The target is a bacterial acylphosphatase, with the sequence: MKRLEAKAFGIVQGVFYRAFARRHARTLGITGTVRNLEDGSVEVIAEGDPALLIEFLGKLKEGSFFSKVQNIQAEYKESTGGFSGFNIEG

The starting binder is a 117-residue nanobody: EVQLVESGGGLVQTGGSLRLSCTASGSISSFNELGWYRQVPGTQYELVAGILSGGSTKYEDSVKGRFTISRDNAKNTLYLQMNSLKPEDTGMYYCAGDSPREAPVSWGQGTQVTVSS

Here is the predicted structure of the unmutated complex.
Amino acid sequence: MKRLEAKAFGIVQGVFYRAFARRHARTLGITGTVRNLEDGSVEVIAEGDPALLIEFLGKLKEGSFFSKVQNIQAEYKESTGGFSGFNIEG
Amino acid sequence: EVQLVESGGGLVQTGGSLRLSCTASGSISSFNELGWYRQVPGTQYELVAGILSGGSTKYEDSVKGRFTISRDNAKNTLYLQMNSLKPEDTGMYYCAGDSPREAPVSWGQGTQVTVSS
Repeated sequence: MKRLEAKAFGIVQGVFYRAFARRHARTLGITGTVRNLEDGSVEVIAEGDPALLIEFLGKLKEGSFFSKVQNIQAEYKESTGGFSGFNIEG
Repeated sequence: EVQLVESGGGLVQTGGSLRLSCTASGSISSFNELGWYRQVPGTQYELVAGILSGGSTKYEDSVKGRFTISRDNAKNTLYLQMNSLKPEDTGMYYCAGDSPREAPVSWGQGTQVTVSS
């Protein structure tokens, strides 16, 4: 189990990007959170199997229909086990 | 909290038409994007059509030329005109909205569209 911490930049707020992330995370069995940040970016914290996290990061780079993902900062860490599902937090 | 309620679904023959409506309890102009999603049992939700606050629209390829999304801000209503319906269009249709500063509006219970051959 690993932890992905990602921050997506671009046209990513108000375009269903958070809902897109939650849908794919739940399909993949990934736990964590997604939220809009004040700087216009979207923060994703995801925990799960490393191979599935790589697949999930690929979806985050693809983005939702109206989104334009210009850059994603991503970092892998050890899982905390602190999530029971995948939820939108803000 | 803005609630969205879908209506206008039903049973229709192949080649027929339906008009779906989505009425908001508050102002739909607060959303940057409004959209219609559909789900066939056992599958993921897929975006059917979306409309941005500036008026730009996008459609899933399989519905282009057949479906038209529109909105009436004064009536707080989003529409989906569905023409030339096919059995593949059968599913539960949901509307939703997103904005930068609010949590996504929860999906309503949906409206069933069933297209018979």

Residues are numbered sequentially along each chain, without an antibody numbering scheme. All structures and binding outcomes here are computational predictions, and none has been measured.

The site centres on the target's Q13–F16 loop, with R18 on the helix that follows and F65 and F66 on another loop. From the binder, CDR1 residues N32 and E33 meet the first loop, while L47, L52 and K58 lie against the F65–F66 pair. CDR3 runs past the target's G14, F16 and R18 and out to N36 and I88. The reference is the best design so far, initially the starting nanobody.

## Trial 1: N32E and A103H

Grafting N32E and A103H onto the reference is predicted to loosen its grip on the target. In CDR1, N32 hydrogen-bonds to the backbone of target G14, whereas glutamate still touches G14 but loses that bond. In CDR3, A103 only grazes target R18, while histidine hydrogen-bonds to R18 and to the backbone of G90, which it also rests against. The lost bond may outweigh the new ones, but the two mutations cannot be judged separately. Neither is kept.

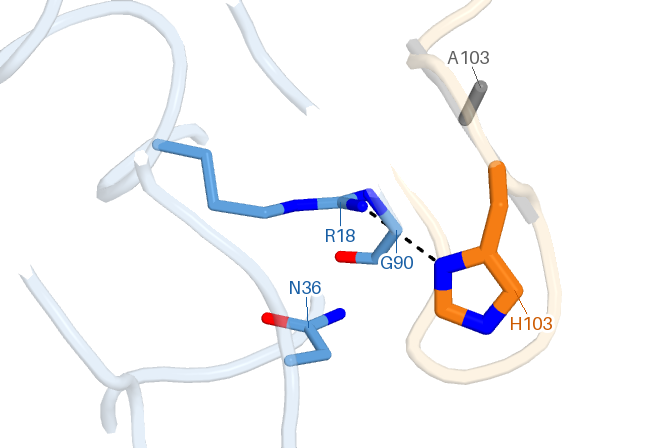
A103H near target R18, N36 and G90, with the old side chain in gray, the new one in orange and target residues in blue. Only one of the repeated predictions is pictured each time, with dashes for its possible hydrogen bonds; the text follows the consensus of the predictions, so the two can differ.

## Trial 2: L52K

L52K, compared with the reference, is predicted to reduce affinity. L52 in CDR2 lies against the ring of target F66, a natural partner for a branched hydrocarbon side chain. The lysine variant cannot be placed reliably on the target, so its contacts are unknown. A flexible, charged residue is probably a poor substitute on this hydrophobic patch, and leucine stays.

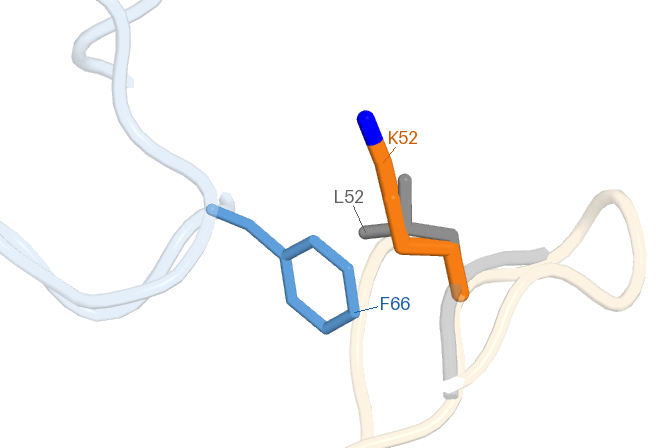
L52K beside target F66.

## Trial 3: E33V

The modelled interface after E33V is plausibly more stable. This CDR1 position sits among target V15, F16 and F66, and valine keeps the same neighbours as glutamate. Framework L47 also gains contact with F16. The likely explanation is that a carboxylate is costly to strip of water in such nonpolar surroundings, while valine fills the space without that penalty. E33V enters the reference.

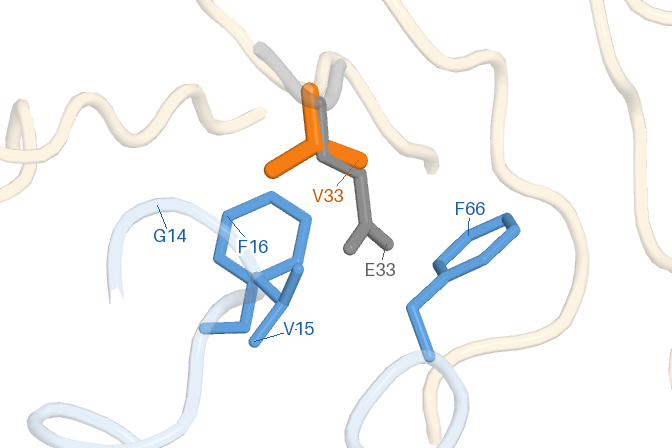
E33V among target G14, V15, F16 and F66.

## Trial 4: E102Y

With E102Y, binding is expected to stay about level with the reference. Binder residue 102, in CDR3, hydrogen-bonds to target R18 through its backbone, and tyrosine does the same. The ring finds no partner of its own, which probably explains why so different a side chain matters so little. The mutation is not retained.

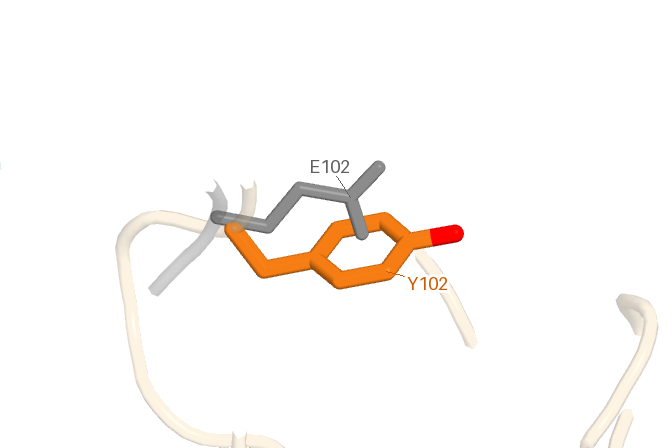
E102Y, with no target residue near enough to be drawn.

## Trial 5: T57R

Introduced into the reference, T57R produces essentially no net change in predicted binding. T57 in CDR2 just brushes target F66, and arginine makes no lasting contact with the target. The position appears too peripheral for the added length and charge to count, so the reference keeps threonine.

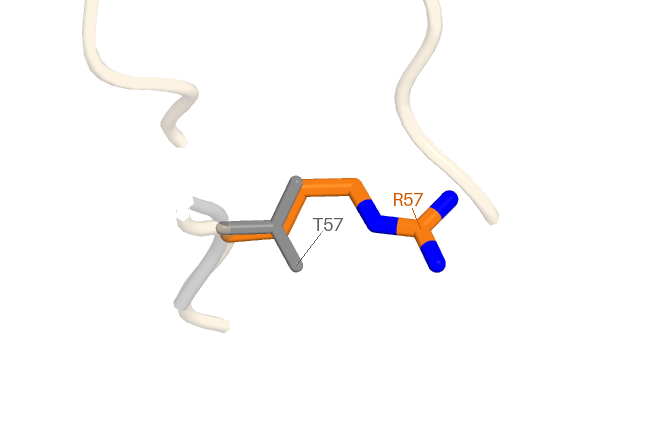
T57R, with no target residue within drawing range.

## Trial 6: V33P

In the V33P variant, the computed interaction is greatly weakened. Valine nestles among target V15, F16 and F66, but with proline no dependable binding arrangement emerges. Proline is also nonpolar, yet it lacks a backbone NH and constrains the chain, so it may distort the end of CDR1. Hydrophobicity alone seems insufficient here, and V33 remains.

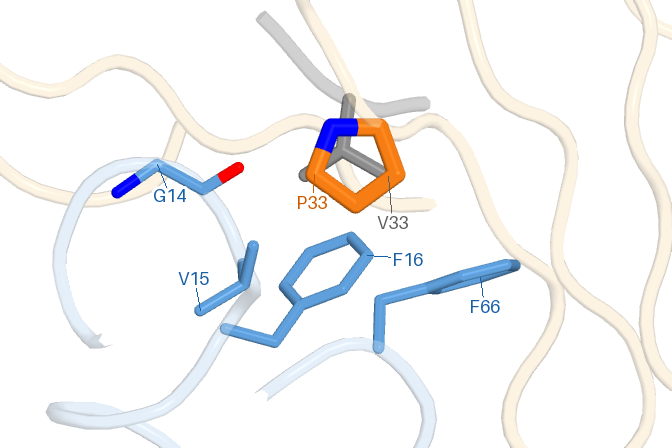
V33P with target G14, V15, F16 and F66.

## Trial 7: R101G

Grafting R101G onto the reference is predicted to improve its grip. R101 in CDR3 has no persistent target contact, whereas the backbone of G101 hydrogen-bonds to target Q13 and N36. Elsewhere, binder Y45 gains a hydrogen bond to target R22, and binder S99 loses its backbone bond to R18. Shedding a long, unengaged side chain may let CDR3 settle closer to the target. R101G is carried forward alongside E33V.

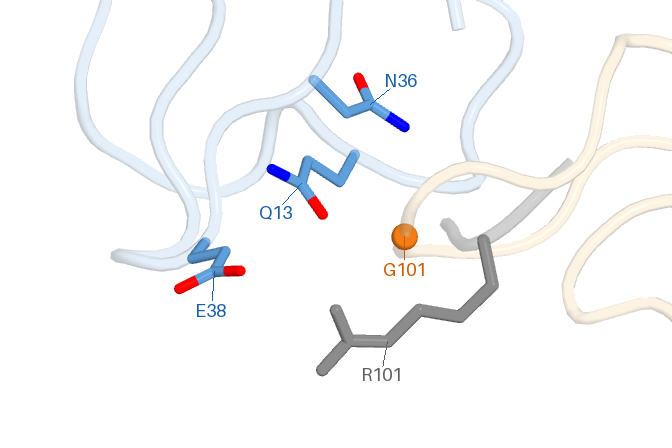
R101G near target Q13, N36 and E38.

## Trial 8: D98S

D98S is predicted to reduce affinity sharply. D98 in CDR3 lies against target G14 and F16, hydrogen-bonds to the backbone of V15 and F16, and forms a salt bridge with R18. Backbone NH groups beside an arginine make a classic site for an anion. The serine variant yields no trustworthy complex, presumably because a short, neutral hydroxyl cannot replace that network. Aspartate stays.

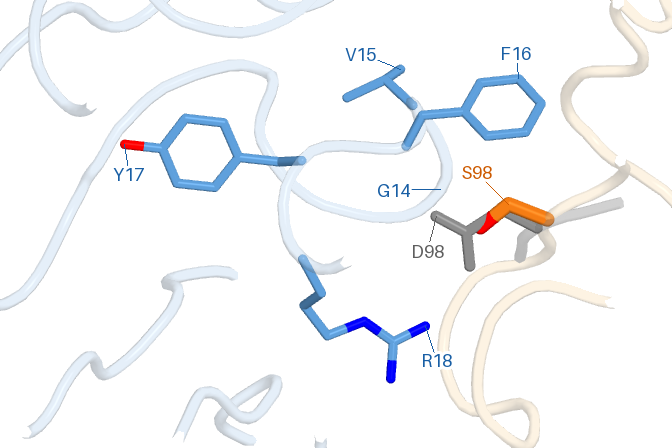
D98S beside target G14, V15, F16, Y17 and R18.

## Trial 9: L52F

After L52F, the modelled interface is plausibly less stable. Phenylalanine contacts target F66 just as leucine does, and the more distant bond between binder Y45 and target R22 disappears. Two aromatic rings can pair well, but this one gains no new partner and may fit the space less neatly than leucine. The mutation is dropped.

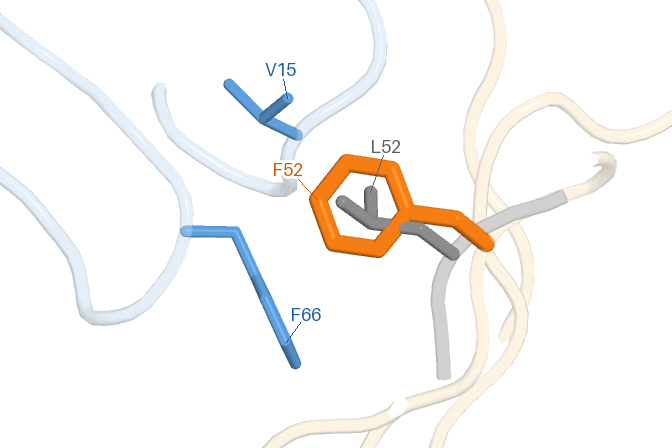
L52F next to target V15 and F66.

## Trial 10: D98R

With D98R, binding is expected to fall far below the reference. The variant has no credible docked position, so we can reason only from aspartate's bonds to the target's V15–F16 backbone and R18. Arginine would bring a bulky positive group to a site that offers hydrogen-bond donors and a positive charge of its own. Taken with D98S, this suggests a need for a compact anion, and D98 is retained.

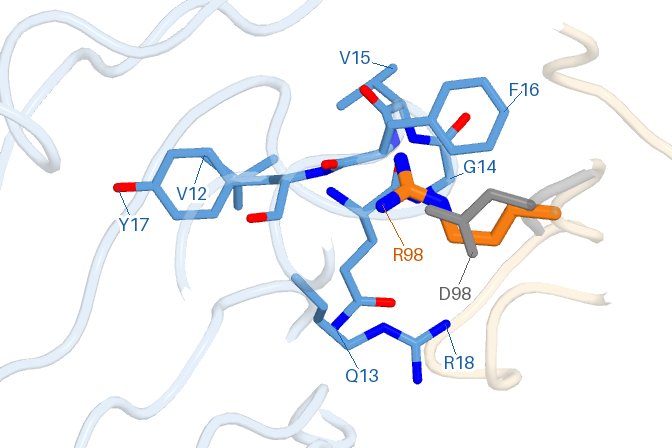
D98R laid onto the earlier design's pose, with target V12 through R18.

## Trial 11: L52E

Introducing L52E produces a predicted loss in binding. Glutamate still reaches target F66, as leucine does, while binder Y45 again loses its bond to target R22. A carboxylate is probably an uncomfortable neighbour for the ring. With lysine and phenylalanine also faring worse, the position seems to prefer a medium-sized aliphatic side chain, and leucine is kept.

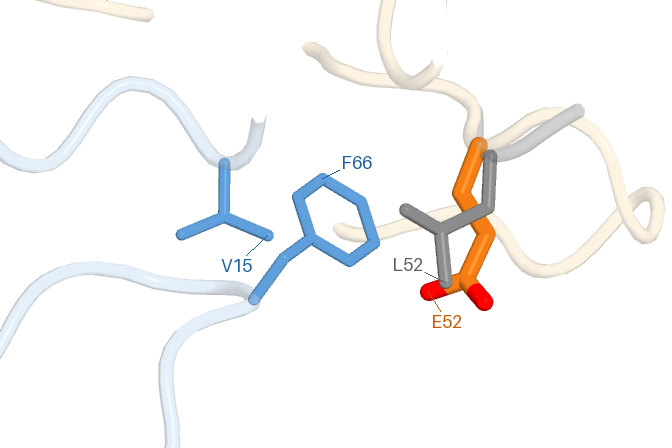
L52E alongside target V15 and F66.

## Trial 12: A96L

In the A96L variant, the predicted interaction is weakened. Both alanine and leucine, at the base of CDR3, touch target F16. With leucine present, however, binder Y37 and V105 lose their contacts with that ring. The larger side chain apparently crowds a pocket that several residues form together, so the reference keeps alanine.

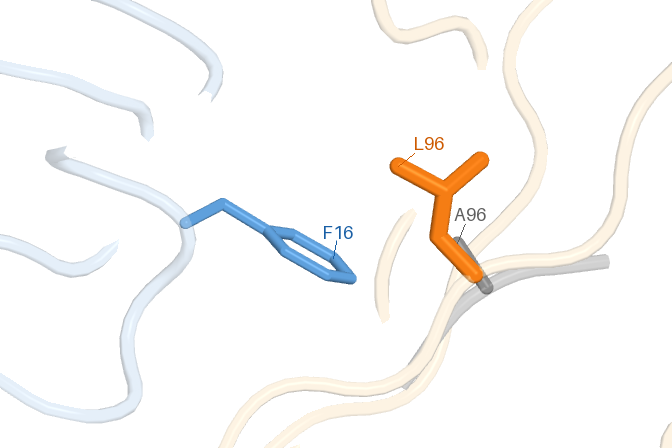
A96L against target F16.

## Trial 13: S56K and G101M

Grafting S56K and G101M onto the reference loosens its computed grip. In CDR2, lysine only skims target F66, as serine did. In CDR3, methionine preserves the backbone bonds to target Q13 and N36 and adds contact with E38, while the bond from binder Y45 to target R22 is lost. Those backbone bonds evidently do not require glycine. The contacts do not clearly explain the decline or assign it to either mutation, and both are discarded.

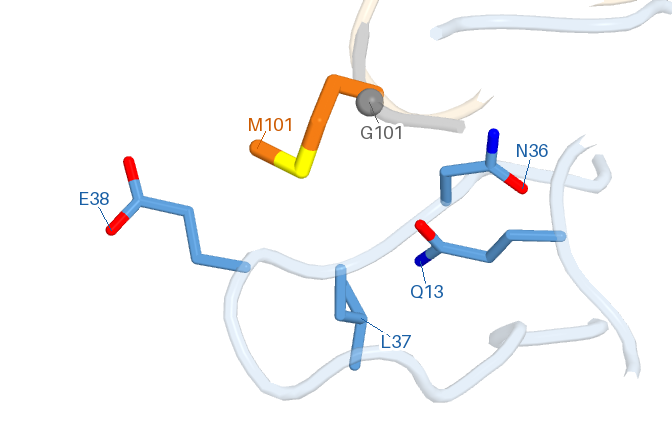
G101M near target Q13, N36, L37 and E38.

## Trial 14: L52E and A103E

L52E with A103E is predicted to reduce affinity substantially. Residue 52 still meets target F66, and residue 103 keeps the backbone hydrogen bond to target R18 that alanine makes in the reference. L52E alone cost less, so A103E appears to add to the damage in this combination. The unchanged contacts do not say why, although the new glutamate forms no salt bridge with R18 and puts another negative charge beside binder E102. The reference stands.

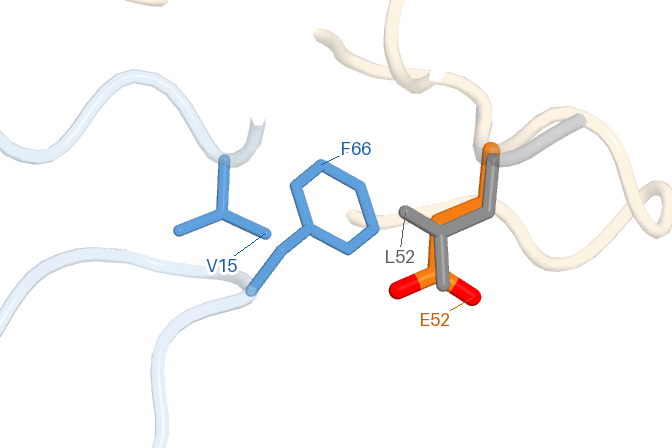
L52E with target V15 and F66.

## Trial 15: E102S and V105I

After E102S and V105I, both in CDR3, the modelled interface is plausibly more stable. In the reference, E102 lies close to the like-charged target E38; serine removes that pairing and rests against G90. V105 touches target F16, and the longer isoleucine extends this contact to R18 and A19.

Reduced repulsion and fuller packing could both contribute, but neither mutation is tested alone, and removing the charge with E102Y made little difference in an earlier background. The bond from binder Y45 to target R22 is lost here too, so it seems dispensable. Both mutations join the reference.

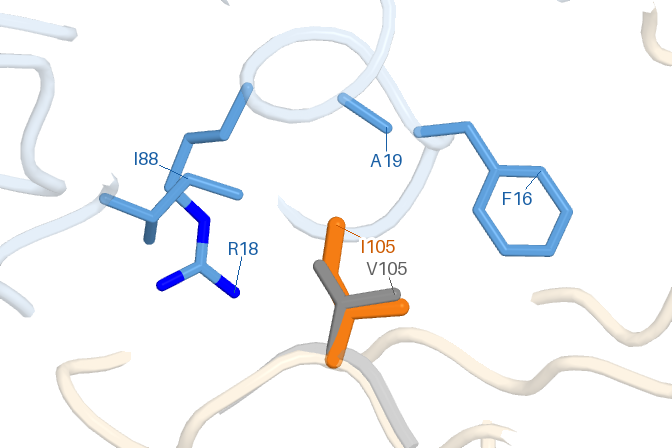
V105I with target F16, R18, A19 and I88.

## Trial 16: N32H and S99D

With N32H and S99D, binding is expected to decrease steeply. In CDR1, histidine keeps asparagine's contact and backbone hydrogen bond with target G14, and binder V33 now touches G14 as well. In CDR3, aspartate has only glancing contact with target G14, R18 and N36, like serine before it. These contacts do not account for the loss. An unpaired charge next to binder D98 or a bulkier residue 32 could be responsible, and neither mutation is kept.

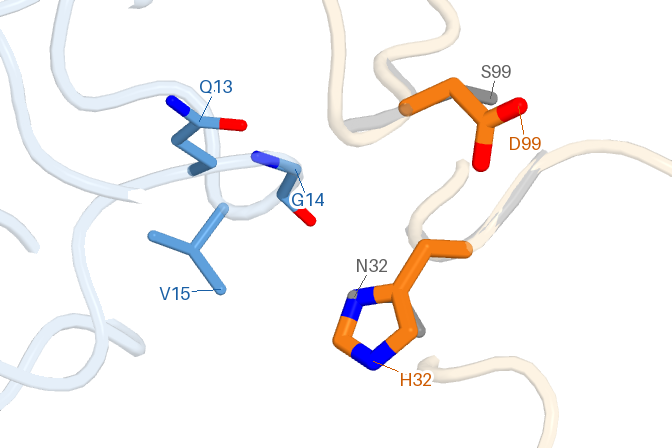
N32H and S99D near target Q13, G14 and V15.

## The final design and what the target favors

The best design overall comes from trial 15 and carries E33V, R101G, E102S and V105I: EVQLVESGGGLVQTGGSLRLSCTASGSISSFNVLGWYRQVPGTQYELVAGILSGGSTKYEDSVKGRFTISRDNAKNTLYLQMNSLKPEDTGMYYCAGDSPGSAPISWGQGTQVTVSS

It is predicted to bind far better than the starting nanobody, with a confidently modelled interface.

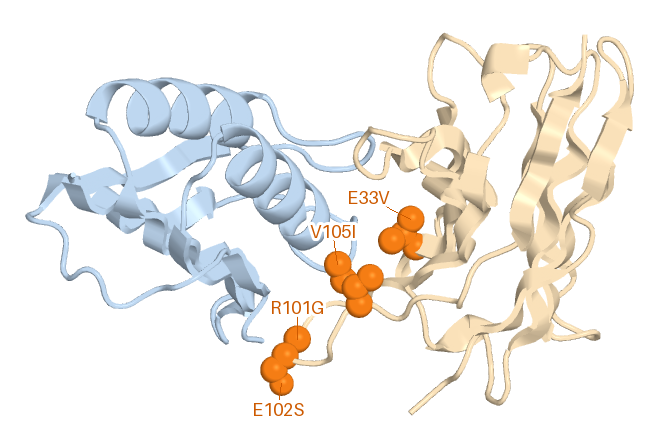
The final complex, with the target in pale blue, the binder in pale orange and the side chains that differ from the start as orange spheres.

The predictions favor a compact anion at binder position 98, where aspartate engages the target's V15–F16 backbone and R18. Beside it they favor a closely fitted hydrophobic surface. Binder V33, Y37, L47, A96 and I105 surround target F16, while V33, L47, L52 and K58 cover the F65–F66 pair. Size seems to matter as much as polarity, with valine preferred at 33, leucine at 52 and alanine at 96.

Further along CDR3, the favored design has small residues at 101 to 103, with backbone bonds to target Q13, N36 and R18. Binder N32 bonds to target G14, and framework Q44 and E46 meet the helix around target R23, though these framework positions were never varied.

The predictions argue against replacing D98 with a neutral or positive residue, placing charge at 33 or 52, putting proline at 33, or adding bulk at 52 or 96. Extra acidic residues at 99 and 103 also deserve caution, although each was tried only alongside another mutation.